Minibinder variants against a Streptococcus isochorismatase-like protein

The site on this isochorismatase-like domain-containing protein from Streptococcus posed a problem of mixed chemistry. Its strands and a neighbouring helix offered hydrophobic side chains, but these lay among acidic, basic and polar groups. An 83-residue helical minibinder had to cover the nonpolar surface while leaving those groups with partners or access to water.

Target sequence: MTCALLLIDIQQGIMDKKPKHLTNFAELLDDLLLSAKGSNCEVIWIRHHDEELPQGSPQWEIWERRHLVTHHKIIDKTYNSCFKDTHLHDYLQSKHISQLIMMGLQTEYCFDTSVKVAFEYGYDIFIPQGGHLTFDTPTLSGDSIKKHYENIWHHRFATMVAKDNLLKLINEE

Starting binder sequence: MTEEEKKLEKKLEKILLKLLLDLKRKHGGKFNEKLKKEFIKMGREKYEKVKGEKGLSLEEKEEFVTVLFFRAKRKIEKAIRNQ

Backbone model:
């Protein structure tokens, strides 16, 4: 097994804020979870806690308990990077995982930091189209932020991939 | 996908796996960026020879070939590890 679905900060409190394109994101996520269940692809949930997402609270929990469909690995974090002060790298190495399919929030914060750190560790990174979300700011729309970071990542840190092509990575022949 | 399309895709994957092995040897056994760029260019050409023009954009063909690159790389890495 050399592939993992790495799911960053997909938590109830964040999703309750209704980021744009939530319906498309949910559909994509559920399709990938179903595909991973039928394969040897690991599923790893990264769960953040801080003042807004206190550990043990309803807001902190995985969005609508999507992790209970199968036996998934959960790794808790307190920094933007899912690698900082976590066992994620050691876990990935123990499973011989070299390729990461990444989804999560927020595009320009925890998600971006985690993509770039994973790149520095030498992972091959794939981000499905529609696989990351953020919010409008006073000066930039969430859609503009998402497009800007996709342009930064593609061919430099990660490969932006349509869902149907991504399923070829999950489903071994 | 039709049976004919499945057959062509399998043929293309075999061709691309052979291409990757040849390029790996050419580049000193390493999966570097020069090798990856060369693979995508040559792989797109082989895609066009096997499947012809199917209305896909250049970008769509390159994405497809890029995914096949990483599938092939994973197969080679697994084979090496199991040796």
């Amino acid at each position: 097994m050399t592939c993992a679905l790495l799911l960053i900060d997909i938590q109830q409190g964040i999703m309750d804020k209704k980021p744009k394109h939530l319906t498309n994101f949910a559909e994509l996520l559920d399709d990938l979870l179903l595909s991973a269940k039928g394969s040897n692809c690991e599923v790893i949930w990264i769960r953040h806690h801080d003042e807004e997402l206190p550990q043990g609270s309803p807001q902190w929990e995985i969005w609508e308990r999507r992790h209970l469909v199968t036996h998934h690995k959960i790794i808790d974090k307190t920094y933007n990077s899912c690698f900082k002060d976590t066992h994620l790298h050691d876990y990935l190495q123990s499973k011989h995982i070299s390729q990461l399919i990444m989804m999560g929030l927020q595009t320009e914060y925890c998600f971006d930091t985690s993509v770039k750190v994973a790149f520095e560790y030498g992972y091959d990174i794939f981000i499905p189209q529609g696989g990351h979300l953020t919010f409008d700011t006073p000066t930039l729309s969430g859609d503009s932020i998402k497009k800007h970071y996709e342009n930064i990542w593609h061919h430099r840190f990660a490969t932006m991939v349509a869902k149907d092509n991504l399923l070829k990575l999950i489903n071994e022949e | 996908m039709t049976e004919e399309e499945k057959k062509l895709e399998k043929k293309l994957e075999k061709i691309l796996l052979k291409l990757l092995l040849d390029l790996k040897r050419k580049h000193g056994g390493k999966f570097n960026e020069k090798l990856k760029k060369e693979f995508i260019k040559m792989g797109r050409e082989k895609y066009e020879k096997v499947k012809g023009e199917k209305g896909l954009s250049l970008e769509e063909k390159e994405e497809f070939v890029t995914v096949l690159f990483f599938r092939a790389k994973r197969k080679i890495e697994k084979a090496i590890r199991n040796q």

All structures and outcomes here were predicted by a structural model and, though plausible, have not been verified by experiment. The starting binder, which met the target mainly through helix 3, was the first working design.

Step 1 made E77D in binder helix 3, where the glutamate grazed target S98. Predicted binding strength was lower than for the working design. The variant could not be placed reliably, and so faint a contact did not explain the loss.

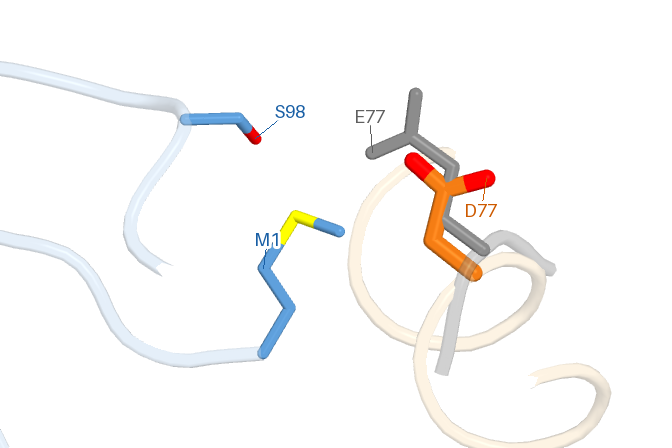
E77D near target M1 and S98, with the old side chain gray, the new one orange and target residues blue. Only one of the repeated predictions is pictured each time, with dashes for its possible hydrogen bonds; only those that persist from model to model count as bonds in the text.

Step 2, K73E, reversed a helix 3 charge that formed a salt bridge with target D124. The variant was predicted to perform worse than the working design. No dependable pose emerged, but an attraction had probably become a repulsion between carboxylates.

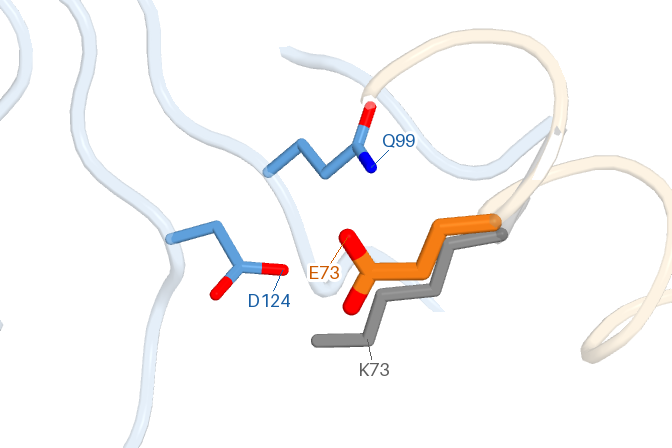
K73E laid onto the earlier pose, beside target Q99 and D124.

Step 3 was F64L/R74Y in helix 3. F64 had rested against target K168, while R74 touched target T2, Q99 and E172 and hydrogen-bonded to the L169 backbone. The computed verdict was detrimental. The new contacts were uncertain, and neither edit could be blamed alone.

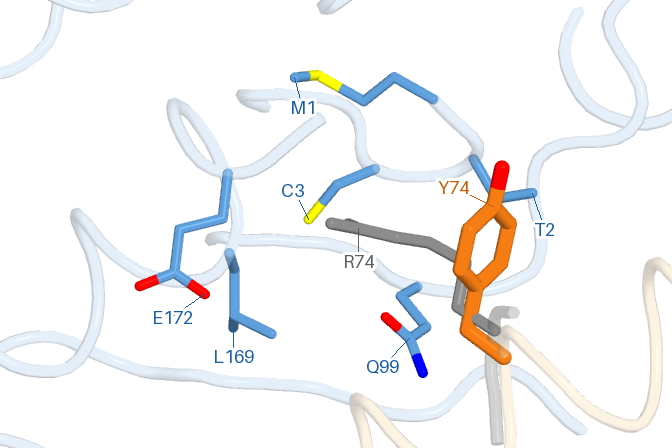
R74Y among target T2, Q99, L169 and E172.

Step 4, F70R, replaced a helix 3 residue that lay against target D124 and F126 and made a backbone hydrogen bond with Q99. Predicted affinity fell below that of the working design. The binding geometry was unresolved, although a flexible cation would plausibly cover target F126 less well than a nonpolar ring.

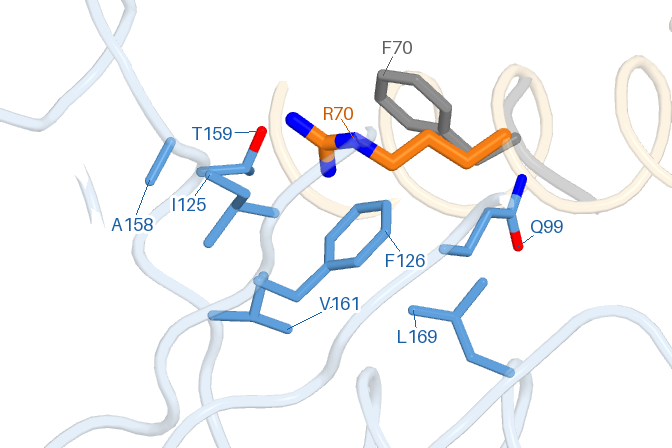
F70R laid onto the earlier pose, near target Q99, F126 and V161.

Step 5, F70A/R71Y, removed the same ring and changed its neighbour, which touched target K168 and L169 and hydrogen-bonded to the K168 and N171 backbones. Modelled binding was weaker than for the working design. No trustworthy complex resulted. Alanine may have left a gap over the target strands, but its effect was inseparable from the tyrosine's.

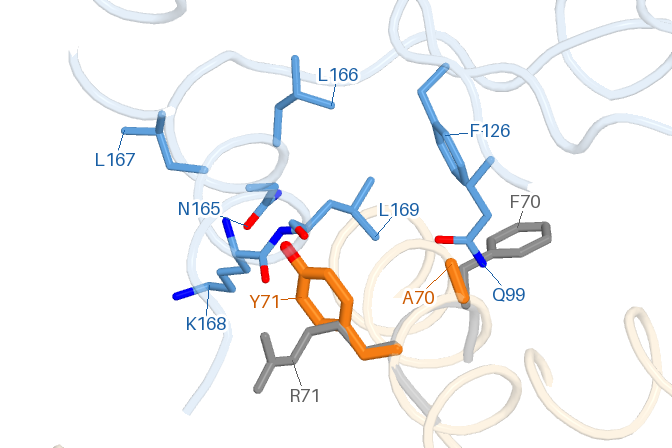
F70A/R71Y laid onto the earlier pose, near target F126, K168 and L169.

Step 6 was K10R/E77D, combining a helix 1 position without steady target contact and the glutamate beside target S98. In the model, it performed worse than the working design. Its placement was uncertain. E77D had already lost alone, so it could have accounted for this result.

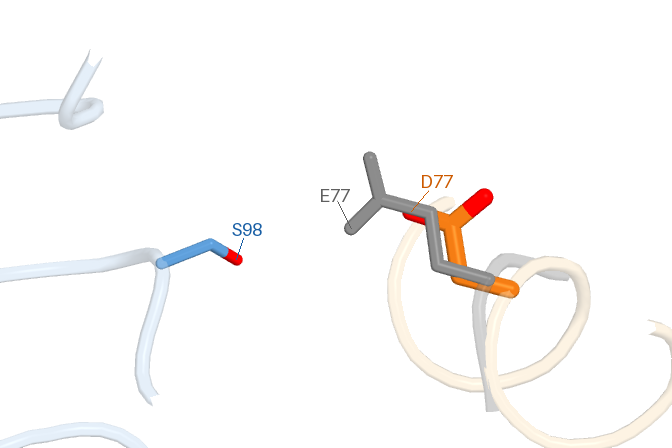
E77D beside target S98.

Step 7, V67L, enlarged a helix 3 side chain seated against target N165 and L169. The edit was predicted to be detrimental. Without a reliable pose, one tentative reading was that leucine crowded a space suited to valine.

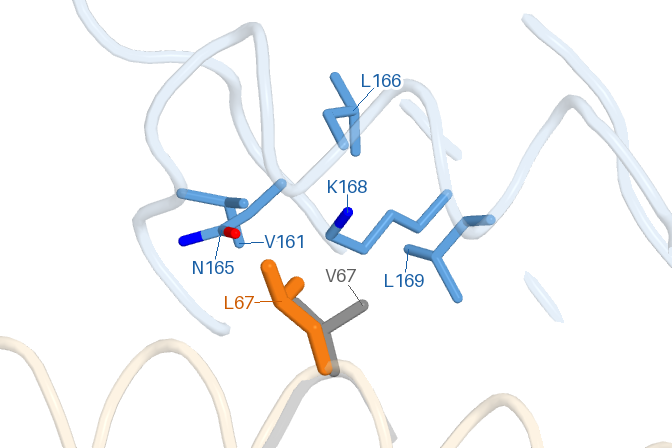
V67L laid onto the earlier pose, near target V161, N165 and L169.

Step 8, R74F, replaced the binder arginine lying among target T2, Q99 and E172. Expected affinity was lower than the working design's. The new contacts could not be established, but phenylalanine has no side-chain donor for the hydrogen bond to the target L169 backbone, which likely mattered.

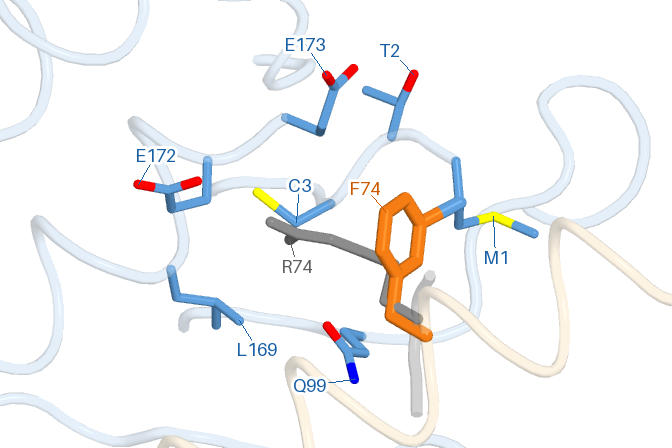
R74F among target T2, Q99, L169 and E172.

Step 9 was K36H/R81N. K36, in helix 2, had brushed target T159, and R81, in helix 3, had leaned on target H96. Computed binding strength dropped relative to the working design. The pose was unsettled. Asparagine may have been too short to reach H96, though the edits were not separated.

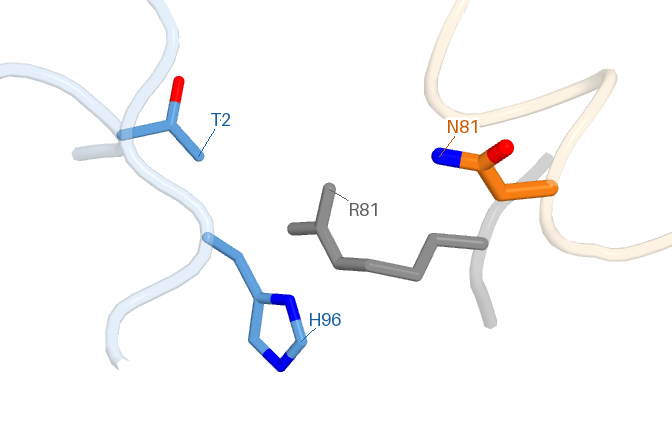
R81N near target T2 and H96.

Step 10, F64K, put lysine in place of the helix 3 ring resting on target K168. The variant was predicted to perform far better and became the working design. The new lysine sat close to K168, a like-charge pairing that did not explain the gain. Elsewhere, binder R74 gained a hydrogen bond to the target E172 backbone, binder E77 gained one to target S98, and binder D22 approached the similarly charged target D124. Binder E9 lost its salt bridge with K168, and binder R71 lost its bonds to the target K168 and N171 backbones. The benefit may have come from this wider resettling of the interface.

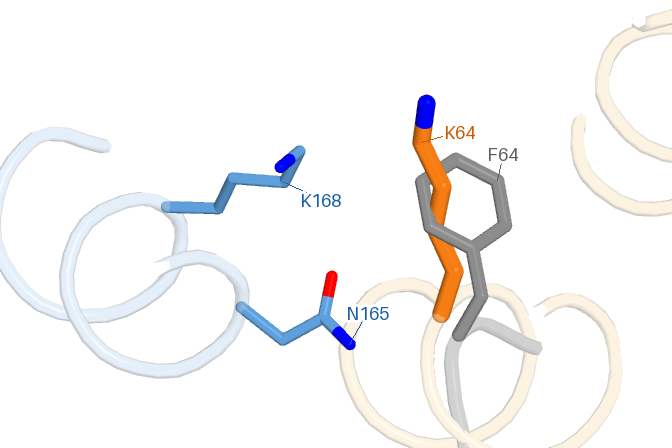
F64K beside target N165 and K168.

Step 11 was F70V/R74F. Binder F70 had covered target D124 and F126, and R74 by now hydrogen-bonded to target Q99 and the L169 and E172 backbones. The computed verdict was strongly detrimental. No credible arrangement was found. Reduced packing and missing hydrogen bonds could both have contributed.

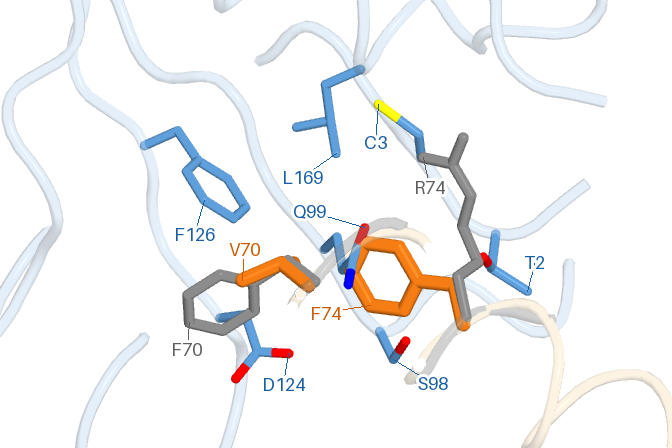
F70V/R74F laid onto the earlier pose, near target Q99, D124, F126 and L169.

Step 12 was L16F/R71L. L16, in helix 1, had no consistent target contact, while R71 touched target K168 and L169 and formed a salt bridge with E172. Predicted affinity was higher, and both edits joined the working design. L71 lay against L169 and E172, and F16 still made no steady contact. Leucine may have suited the nonpolar L169 well enough to offset the lost salt bridge, or F16 may have helped the binder's own packing. Neither was tested alone.

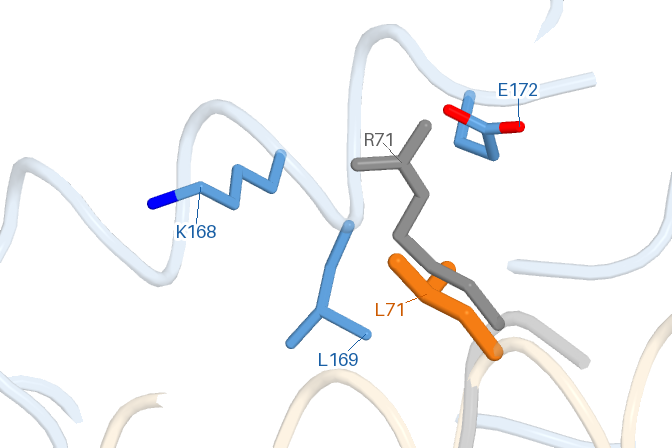
R71L beside target K168, L169 and E172.

Step 13 was E63R/V67F in helix 3. E63 had touched target V161 and hydrogen-bonded to N165 and the A162 backbone, and V67 had nestled among target V161, N165 and L169. Modelled binding was far weaker than for the working design. The complex was poorly defined. Arginine could not replace glutamate as a hydrogen-bond acceptor, and phenylalanine was probably too bulky, but their shares of the loss were unknown.

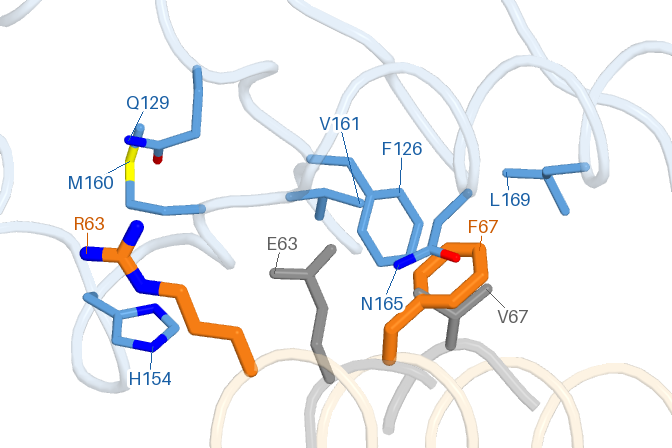
E63R/V67F near target M160, V161, N165 and L169.

Step 14, L71F, enlarged the binder leucine lying against target L169 and E172. The variant was predicted to perform worse than the working design. The ring touched target E172 and E173 and no longer L169, while binder R74 met target M1 and lost its hydrogen bond to Q99. The larger group seemingly gave up a hydrophobic partner and disturbed the nearby arginine.

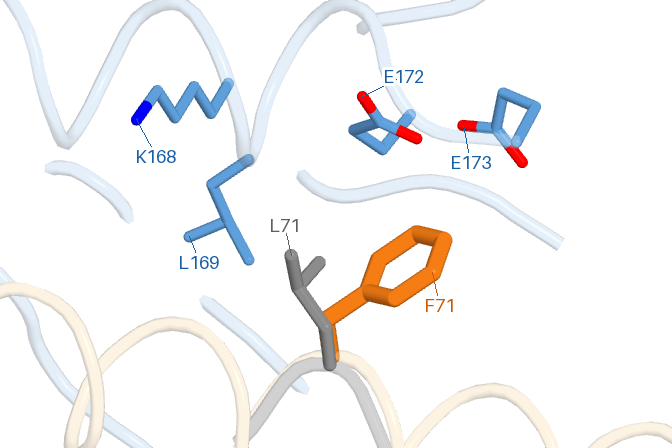
L71F near target L169, E172 and E173.

Step 15 was K11I/E63D. K11, in helix 1, had skimmed target H155, and E63 had bonded to target A162 and N165. The computed effect was about neutral, and the working design was kept. D63 only grazed target M160, A162 and N165, I11 had no steady contact, and binder I15 now met H155. Either that packing compensated, or the glutamate's hydrogen bonds contributed little.

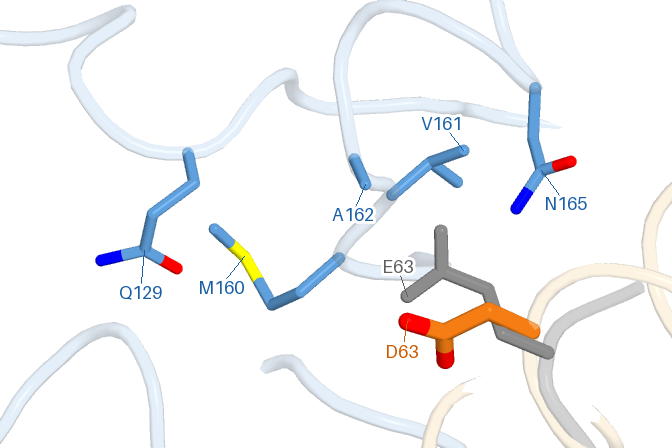
E63D near target M160, A162 and N165.

Step 16, K64A, trimmed the binder lysine beside target K168. Predicted affinity was far lower than the working design's. The variant had no reliable placement. Removing a like charge might have been expected to help, so lysine's reach or polarity presumably mattered in a way the contacts did not reveal.

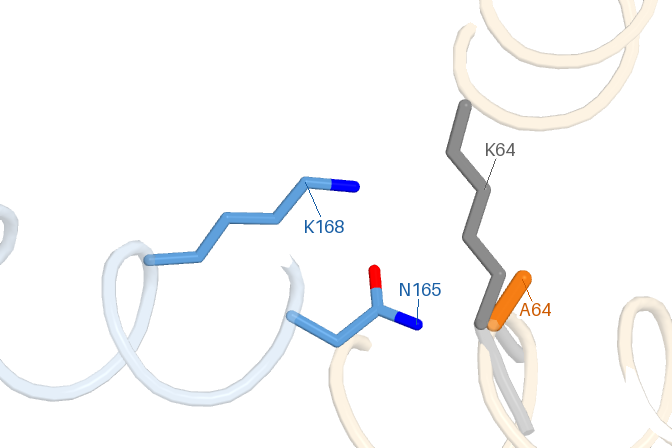
K64A beside target N165 and K168.

The best design overall came from step 12 and carried L16F/F64K/R71L. It had a confidently modelled interface and was predicted to bind far better than the start.

Final binder sequence: MTEEEKKLEKKLEKIFLKLLLDLKRKHGGKFNEKLKKEFIKMGREKYEKVKGEKGLSLEEKEEKVTVLFFLAKRKIEKAIRNQ

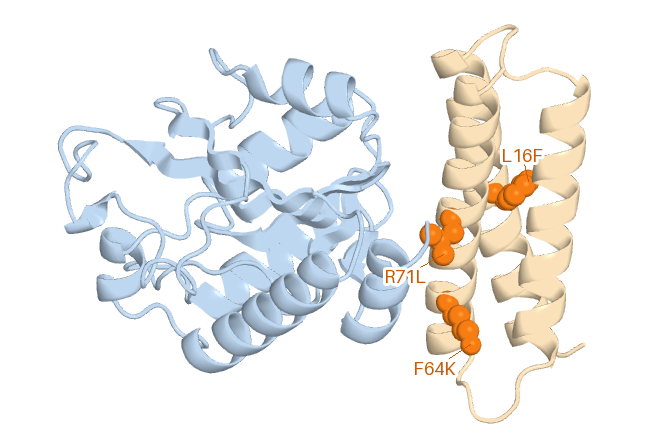
The final complex, with the target pale blue, the binder pale orange and the L16F/F64K/R71L side chains as orange spheres.

The predictions favored an interface carried by binder helix 3, with a nonpolar centre of closely matched sizes. That meant compact V67 against target V161 and L169, aromatic F70 over target D124 and F126, and aliphatic L71 against target L169, the last introduced together with binder F16. Around this centre they favored a cation at 73 for target D124, arginine at 74 donating hydrogen bonds to target T2, Q99 and the L169 and E172 backbones, and glutamate at 77 reaching target S98. Lysine at 64 was strongly preferred to phenylalanine or alanine despite the nearby target K168. Evidence for an acid at 63 and arginine at 81 came only from paired edits. The predictions argued against extra bulk at 67, an aromatic ring at 71 or 74, loss of the ring at 70, an acid at 73 and a shorter acid at 77.